User: A loop glutamine sits where both chains of an antibody Fv meet its target, a winged helix-turn-helix domain-containing protein from Enterococcus hulanensis.

Target: PVHPKKNLTISSLPLSASEERLLTILYQHQTVVTSREDLCREMWRKPKTHSTMSQLSTLVSKLKRKLEEVGLNGEIIETSWGQGYRLSEQAYEQLYMEEH

Starting antibody: VH: DVQLQESGPSLVKPSQTLSLTCSVTGDSISSGFKSWIRKFPGNRLEYMGYVLRSGKTGYNPSLKSRISITRDTSKNQYYLDLNSVTTEDTATYYCANGGLAYWGQGTLVTVSA VL: DIVLTQSPATLSVTPGNSVSLSCRASQSITTFLHWYQQKSHESPRLLIKAAYTRLSGIPSRFSGSGSGTDFTLSINSVETEDFGMYFCQQQIPPLTTFGGGTKLEIK

Folding the sequences together gives this model.
Amino acid sequence: PVHPKKNLTISSLPLSASEERLLTILYQHQTVVTSREDLCREMWRKPKTHSTMSQLSTLVSKLKRKLEEVGLNGEIIETSWGQGYRLSEQAYEQLYMEEH
Amino acid sequence: DVQLQESGPSLVKPSQTLSLTCSVTGDSISSGFKSWIRKFPGNRLEYMGYVLRSGKTGYNPSLKSRISITRDTSKNQYYLDLNSVTTEDTATYYCANGGLAYWGQGTLVTVSA
Amino acid sequence: DIVLTQSPATLSVTPGNSVSLSCRASQSITTFLHWYQQKSHESPRLLIKAAYTRLSGIPSRFSGSGSGTDFTLSINSVETEDFGMYFCQQQIPPLTTFGGGTKLEIK
């Protein structure tokens, strides 16, 4: 099966501000696994707590769903259990950061 | 832990192709680009380019079509070919992985007649 | 291309004193600025990622700050093992670039 390959600009996606921020952070790490602690720090400048971990998990789930809705295929955000999250290479190749 | 090591010739003549190998040992959960970086005399660093596990590449435009980065995932190796070298390509060459968190020790390549 | 300008080029300091190293970007890179140390005959070592996140194993005397275009690496109470080159780096596509470096040397 053939699906048109589409590069999607992050800032043009129908994401909340928090979802866009998380996607931008994951994109900037260039598919490197980023720990939940580091993500909480980068997202909110806060330490890892039960509350920030829950917020992060929910946000990742929402982001993943919205990326699927706009047509990204395959595993989009990989969970490296015990280590954190990363953007898959496939998702990275379909996304584009806005240039100015 | 993850270790990277560059190998290849230390002396290359002008107009030849510089070819280097990066060997990665220790299984790594590190993701990210398989990168080549060089350091010129005078301590300037230049990012040369990367290859993904899929084989896709991205190159520094200043290196135009002279550069080729490839990989062999079965050997856990990736490679740099830089064509048509001049003395200005004399530098210490590094391979790096994991968002540039893991670097090889570097190999000095001198381009000289 | 995003140009990173580091200053000063050379910084002489007596061990025990504190220093700040500057990196300025030609356009906003938000907080995606990374700092590296390179000692003589060694490979670069990542110290700080994303402007302020210190990697595991990096002494707490190293800290990073800044966002947008102006970034600082601070070293409180410099120790003798800290002398060497310091580079900033950004990775906003399409091209990863490095600053020109600051040499930290003993006064």
């Amino acid at each position: 099966p053939v699906h048109p390959k589409k590069n999607l600009t992050i800032s043009s996606l129908p994401l909340s501000a928090s979802e866009e921020r998380l996607l931008t952070i994951l994109y900037q790490h260039q598919t490197v696994v980023t720990s939940r602690e580091d993500l909480c720090r980068e997202m909110w400048r806060k330490p890892k707590t039960h509350s920030t971990m829950s917020q992060l998990s929910t946000l990742v789930s929402k982001l993943k769903r919205k990326l699927e809705e706009v047509g990204l295929n395959g595993e989009i955000i990989e969970t490296s259990w015990g280590q954190g999250y990363r953007l898959s290479e496939q998702a990275y190749e379909q996304l584009y950061m806005e240039e100015h | 832990d993850v270790q990277l090591q560059e190998s290849g010739p230390s002396l290359v003549k002008p107009s030849q192709t510089l070819s280097l190998t990066c060997s990665v040992t220790g299984d790594s959960i590190s993701s990210g680009f398989k990168s080549w970086i060089r350091k010129f005399p005078g301590n300037r660093l230049e990012y040369m380019g990367y290859v993904l596990r899929s084989g896709k590449t991205g190159y520094n435009p200043s290196l135009k079509s002279r550069i080729s980065i490839t990989r062999d995932t079965s050997k856990n190796q990736y490679y740099l070919d830089l064509n048509s070298v001049t003395t200005e390509d004399t530098a210490t060459y590094y391979c790096a992985n994991g968002g540039l968190a893991y670097w090889g020790q570097g190999t000095l390549v001198t381009v000289s007649a | 291309d995003i140009v990173l300008t580091q200053s000063p080029a050379t910084l002489s300091v007596t061990p025990g004193n504190s220093v700040s190293l500057s990196c300025r970007a030609s356009q906003s890179i938000t907080t995606f600025l990374h700092w590296y140390q390179q000692k003589s005959h060694e490979s670069p070592r990542l110290l700080i990622k994303a402007a302020y996140t210190r990697l595991s194993g990096i002494p707490s005397r190293f800290s990073g700050s800044g966002s947008g275009t102006d970034f600082t690496l601070s070293i409180n109470s410099v120790e003798t093992e800290d002398f060497g080159m310091y580079f900033c780096q950004q990775q906003i596509p399409p091209l990863t670039t490095f600053g020109g470096g600051t040499k930290l040397e003993i006064k």

What surrounds that glutamine?

Expert: It is Q30, and heavy F33 and light Q91 both rest against it. The heavy chain also reaches E89, Y92 and E93, while the light chain covers helical residues around Q28 and E42. Antibody residues are marked heavy or light, unmarked ones are the target's, and numbering is sequential along each chain. All structures and outcomes here are computed rather than measured, and may be mistaken.

User: What does heavy S31N do?

Expert: It is predicted to be strongly deleterious relative to the template, meaning the best design so far. The serine, in CDR-H1, only grazes R86. Asparagine may be too bulky there, but this design has no reliable pose to confirm that.

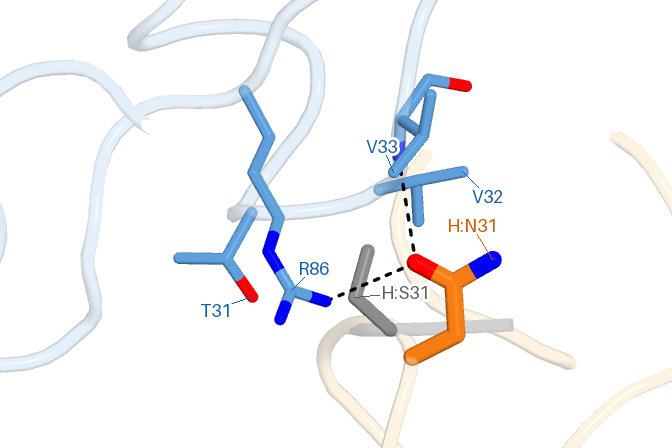
Heavy S31N, with the old side chain gray, the new one orange, and target T31, V32, V33 and R86 blue. Each close-up shows one of several predicted models, with close polar atoms joined by dashes; the text follows the consensus of the predictions, so the two can differ.

User: How about heavy G32N/F33W?

Expert: The calculation strongly disfavors the pair. In the template, heavy G32 brushes Q30, T31, V32 and R86, and heavy F33 lies against Q30 and Y92. Both changes add bulk beside a target loop, so crowding is plausible, though the complex is uncertain and neither can be blamed alone.

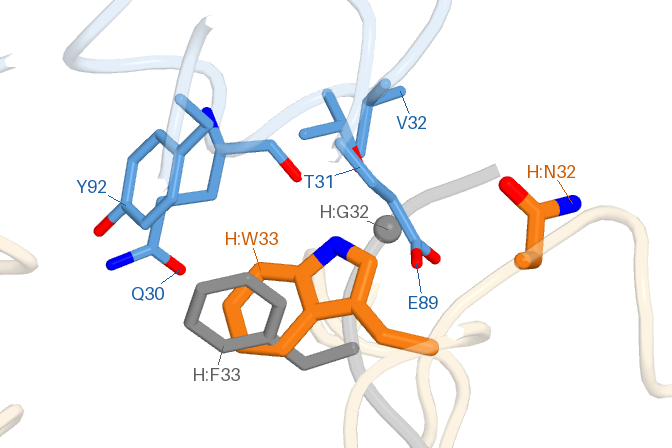
Heavy G32N/F33W overlaid on the template's pose, near Q30, T31, V32 and Y92.

User: And light Y52K, in CDR-L2?

Expert: That design is predicted to bind far worse. The tyrosine hydrogen-bonds to the R41 backbone and leans on R45. No dependable pose emerges for lysine, but losing the ring and bringing a positive charge toward these arginines could both hurt.

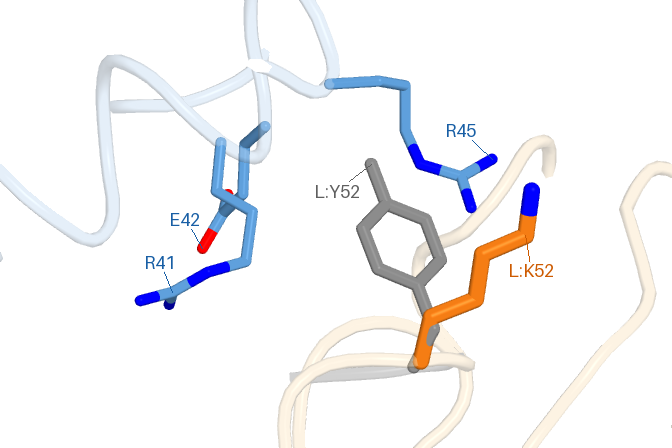
Light Y52K placed on the template's pose, beside R41, E42 and R45.

User: What happens with heavy G32L?

Expert: It is predicted to be severely damaging, and the binding geometry becomes unclear. Glycine skims the loop from Q30 to V32 with no side chain to accommodate. Both designs that enlarge it fare badly, which suggests there is little spare room.

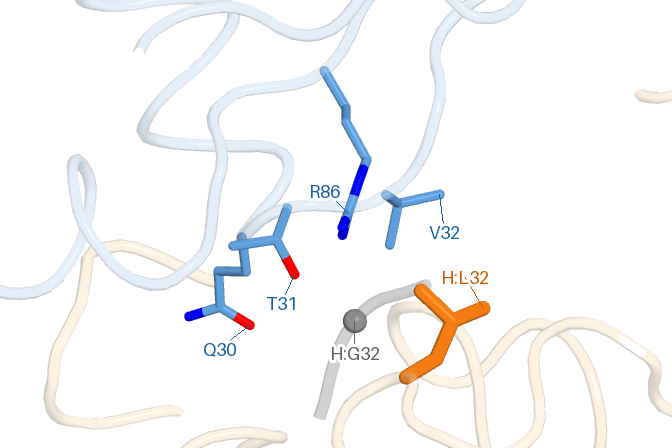
Heavy G32L superimposed on the template's pose, with Q30, T31, V32 and R86.

User: What about heavy F33Y/K56R?

Expert: This design is far inferior by the score. It adds a hydroxyl to the ring touching Q30 and Y92, and enlarges a positive side chain that lies against E93, near the like charge of K5. Without a trustworthy pose, the contacts do not explain the drop.

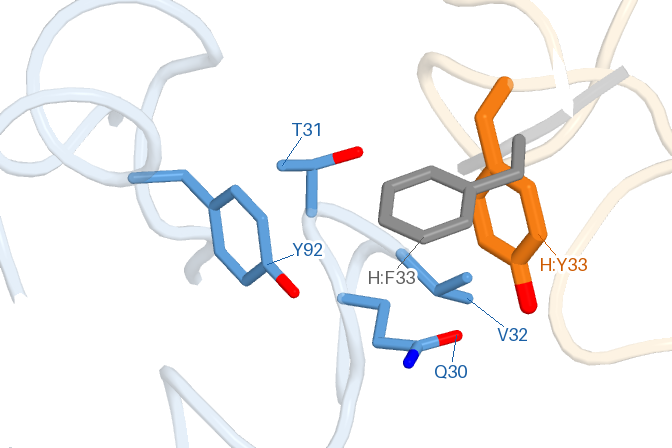
Heavy F33Y laid onto the template's pose, among Q30, T31, V32 and Y92.

User: How does light Y52S fare?

Expert: It is heavily disfavored by the calculation, with no settled pose. Serine keeps a hydroxyl but is probably too short to reach the R41 backbone or cover R45. Since neutral serine and charged lysine both do poorly, loss of the tyrosine is the simpler explanation.

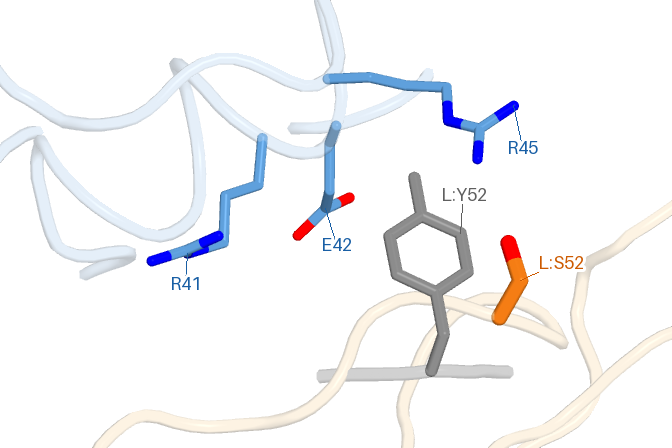
Light Y52S beside R41, E42 and R45.

User: And heavy K56R/G99Q?

Expert: The combination is predicted to be highly deleterious. Heavy K56 rests on E93, and heavy G99, in CDR-H3, just reaches V32. Glutamine might crowd that approach, but the new contacts cannot be placed reliably, and the effects of the changes are not separated.

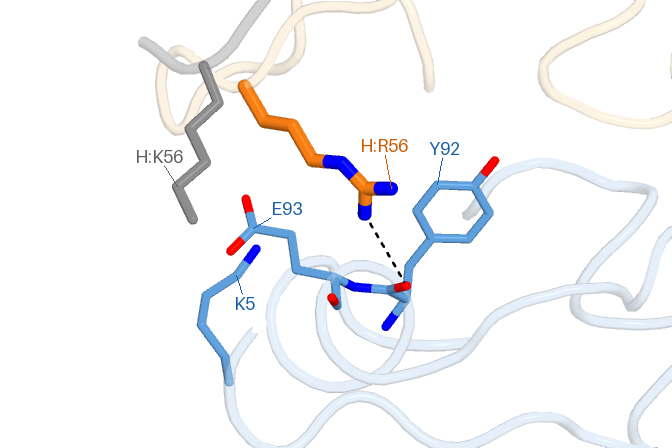
Heavy K56R with K5, Y92 and E93.

User: What comes of heavy L52M/K56N?

Expert: Much worse binding is predicted. Heavy L52 sits against E89 and E93, with heavy K56 also on E93. Asparagine removes a positive charge near K5, but also any attraction to E93, and flexible methionine may fit less snugly than leucine. These remain guesses, as the pose is unresolved.

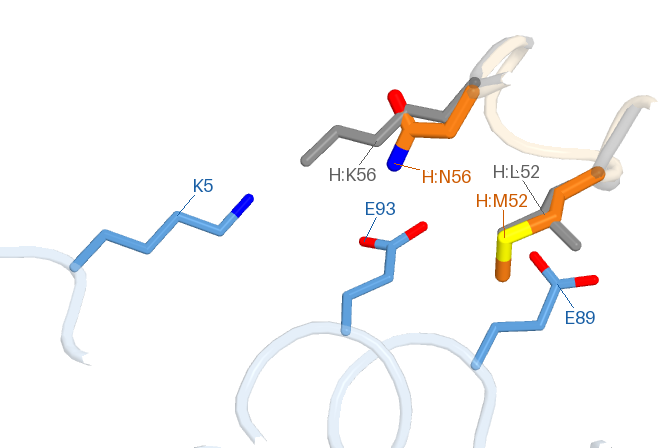
Heavy L52M/K56N set on the template's pose, near K5, E89 and E93.

User: What does light T30D do?

Expert: It is predicted to be beneficial, and this design becomes the template. The threonine, in CDR-L1, has no lasting contact with the target, whereas aspartate forms a salt bridge with R21. The gain probably comes from pairing a charge at a previously idle position.

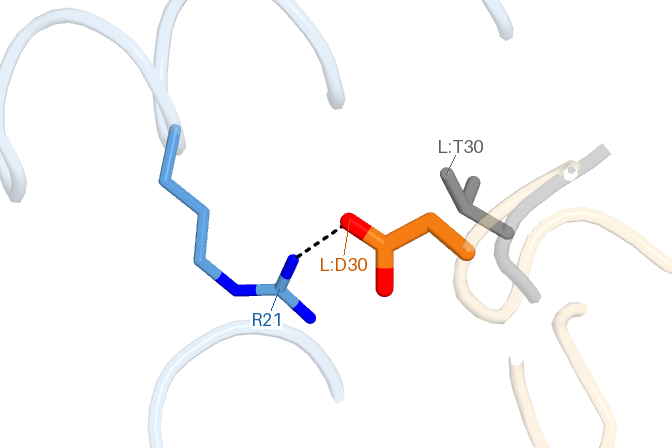
Light T30D next to R21.

User: How about heavy F33L/light Q91N?

Expert: The pair is favored by the calculation, and both changes enter the template. Leucine keeps the ring's contacts with Q30 and Y92, and its backbone gains a hydrogen bond to T31. Light N91 retains the bond to the Q28 backbone, but loses the one to Q30 and rests on Q28 instead.

The pose also shifts: the heavy I29 backbone bonds to R86, and heavy S30 settles against V33, backbone bonded to backbone. Smaller side chains may allow this seating, though neither change earns the credit alone.

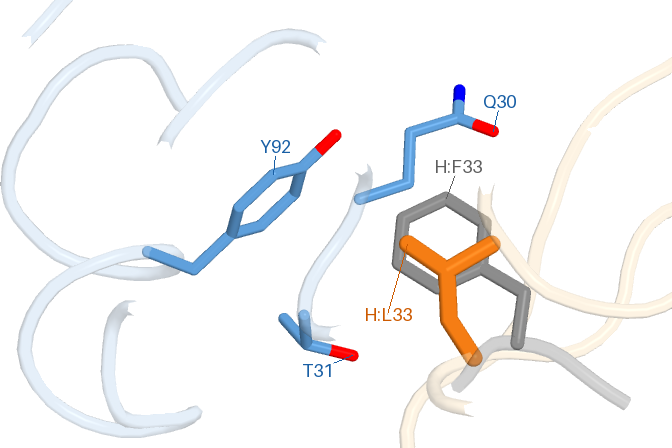
Heavy F33L with Q30, T31 and Y92.

User: And heavy L52R?

Expert: It is predicted to be very damaging, so the template keeps leucine, which here touches E89, Y92 and E93. Arginine makes a salt bridge with E93, lies against Y96, and hydrogen-bonds to Y27 and the backbones of Y92 and L95.

However, the antibody moves. It picks up contacts with H29, Q30 and R45, while heavy I29 and heavy S30 lose their hold on R86 and V33. Those backbone bonds may matter more than everything gained, so an attractive local contact can mislead.

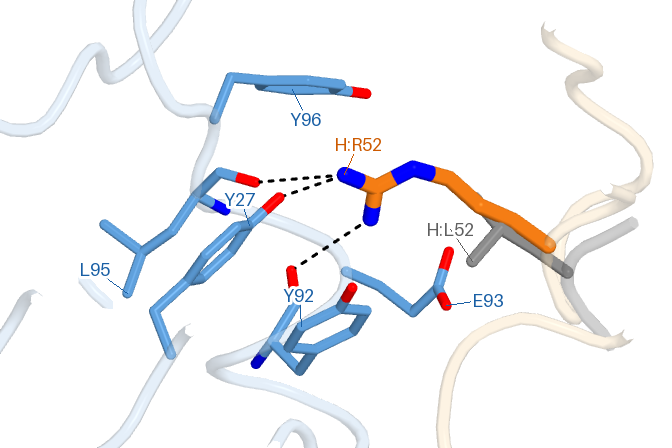
Heavy L52R, with the template laid onto the new pose, among Y27, Y92, E93, L95 and Y96.

User: What about light I92L/P94K, in CDR-L3?

Expert: This design is predicted to bind better and takes over as the template. Light I92 only brushes T24, while leucine nestles against Q28 and M97. Light P94 has no steady partner, while lysine runs along Y27, Y92 and Y96 and hydrogen-bonds to the backbones of Y92, E93 and L95.

Lysine plausibly suits this spot because its hydrocarbon stem can lie on rings while its amine meets carbonyl oxygens. Elsewhere, heavy S54 gains a bond to E89 and light N91 touches Q30. The credit belongs to the pair.

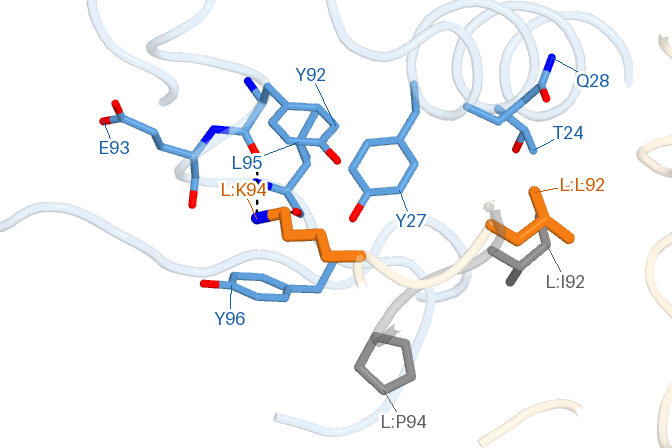
Light I92L/P94K, with the previous template laid onto the new pose, near Y27, Q28, Y92, E93, L95 and Y96.

User: What follows from heavy L33F/light Q27T?

Expert: The result is predicted to be neutral, and the template stands. Neither residue at light position 27 engages the target steadily. Phenylalanine covers Q30 and Y92 as leucine does and adds packing on T31, but lacks the backbone bond to Q30. Heavy R53 gains contact with E89, while heavy S54 loses its bonds to E89 and E93. Leucine therefore seems inessential in this setting.

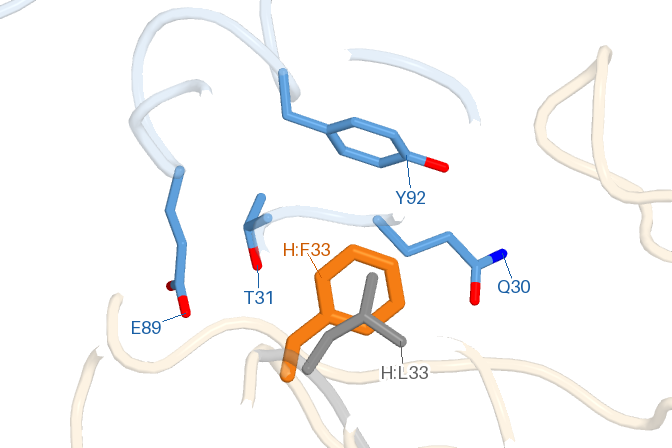
Heavy L33F beside Q30, T31, E89 and Y92.

User: And light N91S?

Expert: It is predicted to be tolerated, with no real gain, so asparagine stays. Asparagine bonds to the Q28 backbone and touches Q28 and Q30. Serine still touches and hydrogen-bonds to Q28, which may suffice, although the Q30 contact and a bond from light T31 to R21 disappear.

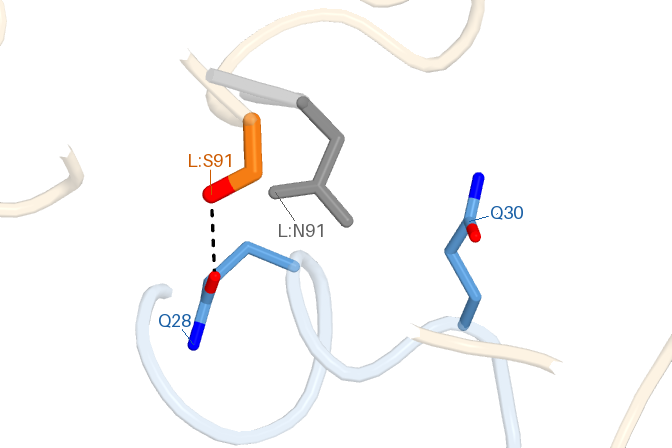
Light N91S with Q28 and Q30.

User: How does heavy K56R/light F32Y compare?

Expert: It is about level by the score, and neither change is kept. Arginine still rests on E93 and adds a salt bridge there, perhaps offset by its closeness to K5. Tyrosine preserves phenylalanine's contacts with T24 and I25 but loses Q28. This hints that the earlier designs containing heavy K56R suffer from their other changes, although the template differs.

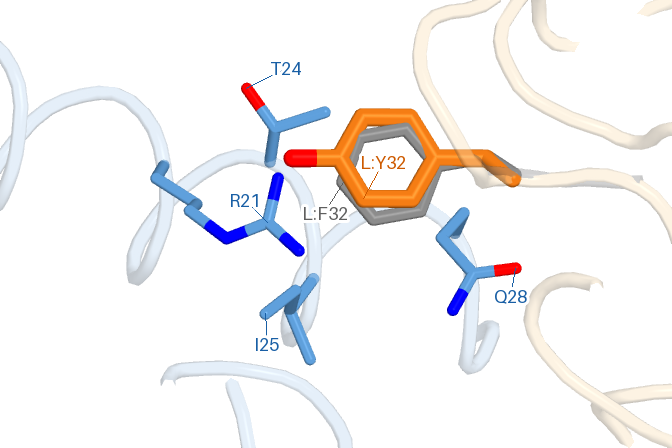
Light F32Y near R21, T24, I25 and Q28.

User: Which design comes out best overall?

Expert: The one carrying heavy F33L and light T30D/Q91N/I92L/P94K. It is far superior to the start by the score, and its interface is predicted with confidence.

Its sequence is: VH: DVQLQESGPSLVKPSQTLSLTCSVTGDSISSGLKSWIRKFPGNRLEYMGYVLRSGKTGYNPSLKSRISITRDTSKNQYYLDLNSVTTEDTATYYCANGGLAYWGQGTLVTVSA VL: DIVLTQSPATLSVTPGNSVSLSCRASQSIDTFLHWYQQKSHESPRLLIKAAYTRLSGIPSRFSGSGSGTDFTLSINSVETEDFGMYFCQQNLPKLTTFGGGTKLEIK

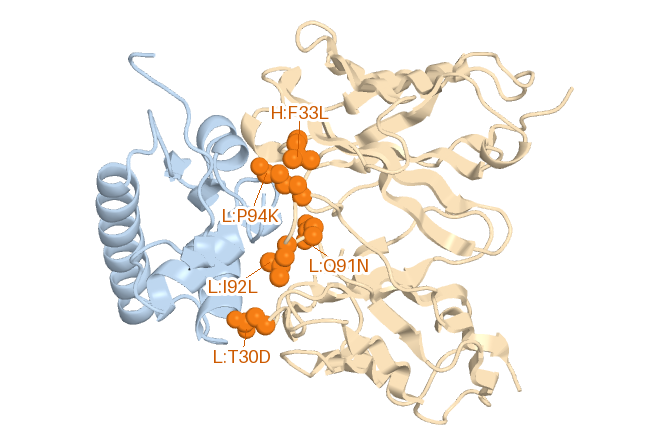
The whole final complex, with the target pale blue, the antibody pale orange, and side chains that differ from the start as orange spheres.

User: So what does this target want from a binder?

Expert: On the light chain, the predictions favor an acidic residue at position 30 facing R21, the only gain traced to a single change. They also favor light L92 and light K94 together, with leucine against Q28 and M97 and lysine among the target's tyrosines. A small polar residue suits light 91 beside Q28, and either phenylalanine or tyrosine appears acceptable at light 32 over T24 and I25.

On the heavy chain, they favor a close CDR-H1 approach with backbone bonds to Q30, T31, V33 and R86. Leucine or phenylalanine serves at heavy 33 against Q30 and Y92, and leucine at heavy 52 against E89 and E93.

They argue against replacing light Y52, enlarging heavy S31 or heavy G32, and putting arginine at heavy 52. Larger rings at heavy 33 and glutamine at heavy 99 also look risky, though that evidence comes only from paired changes.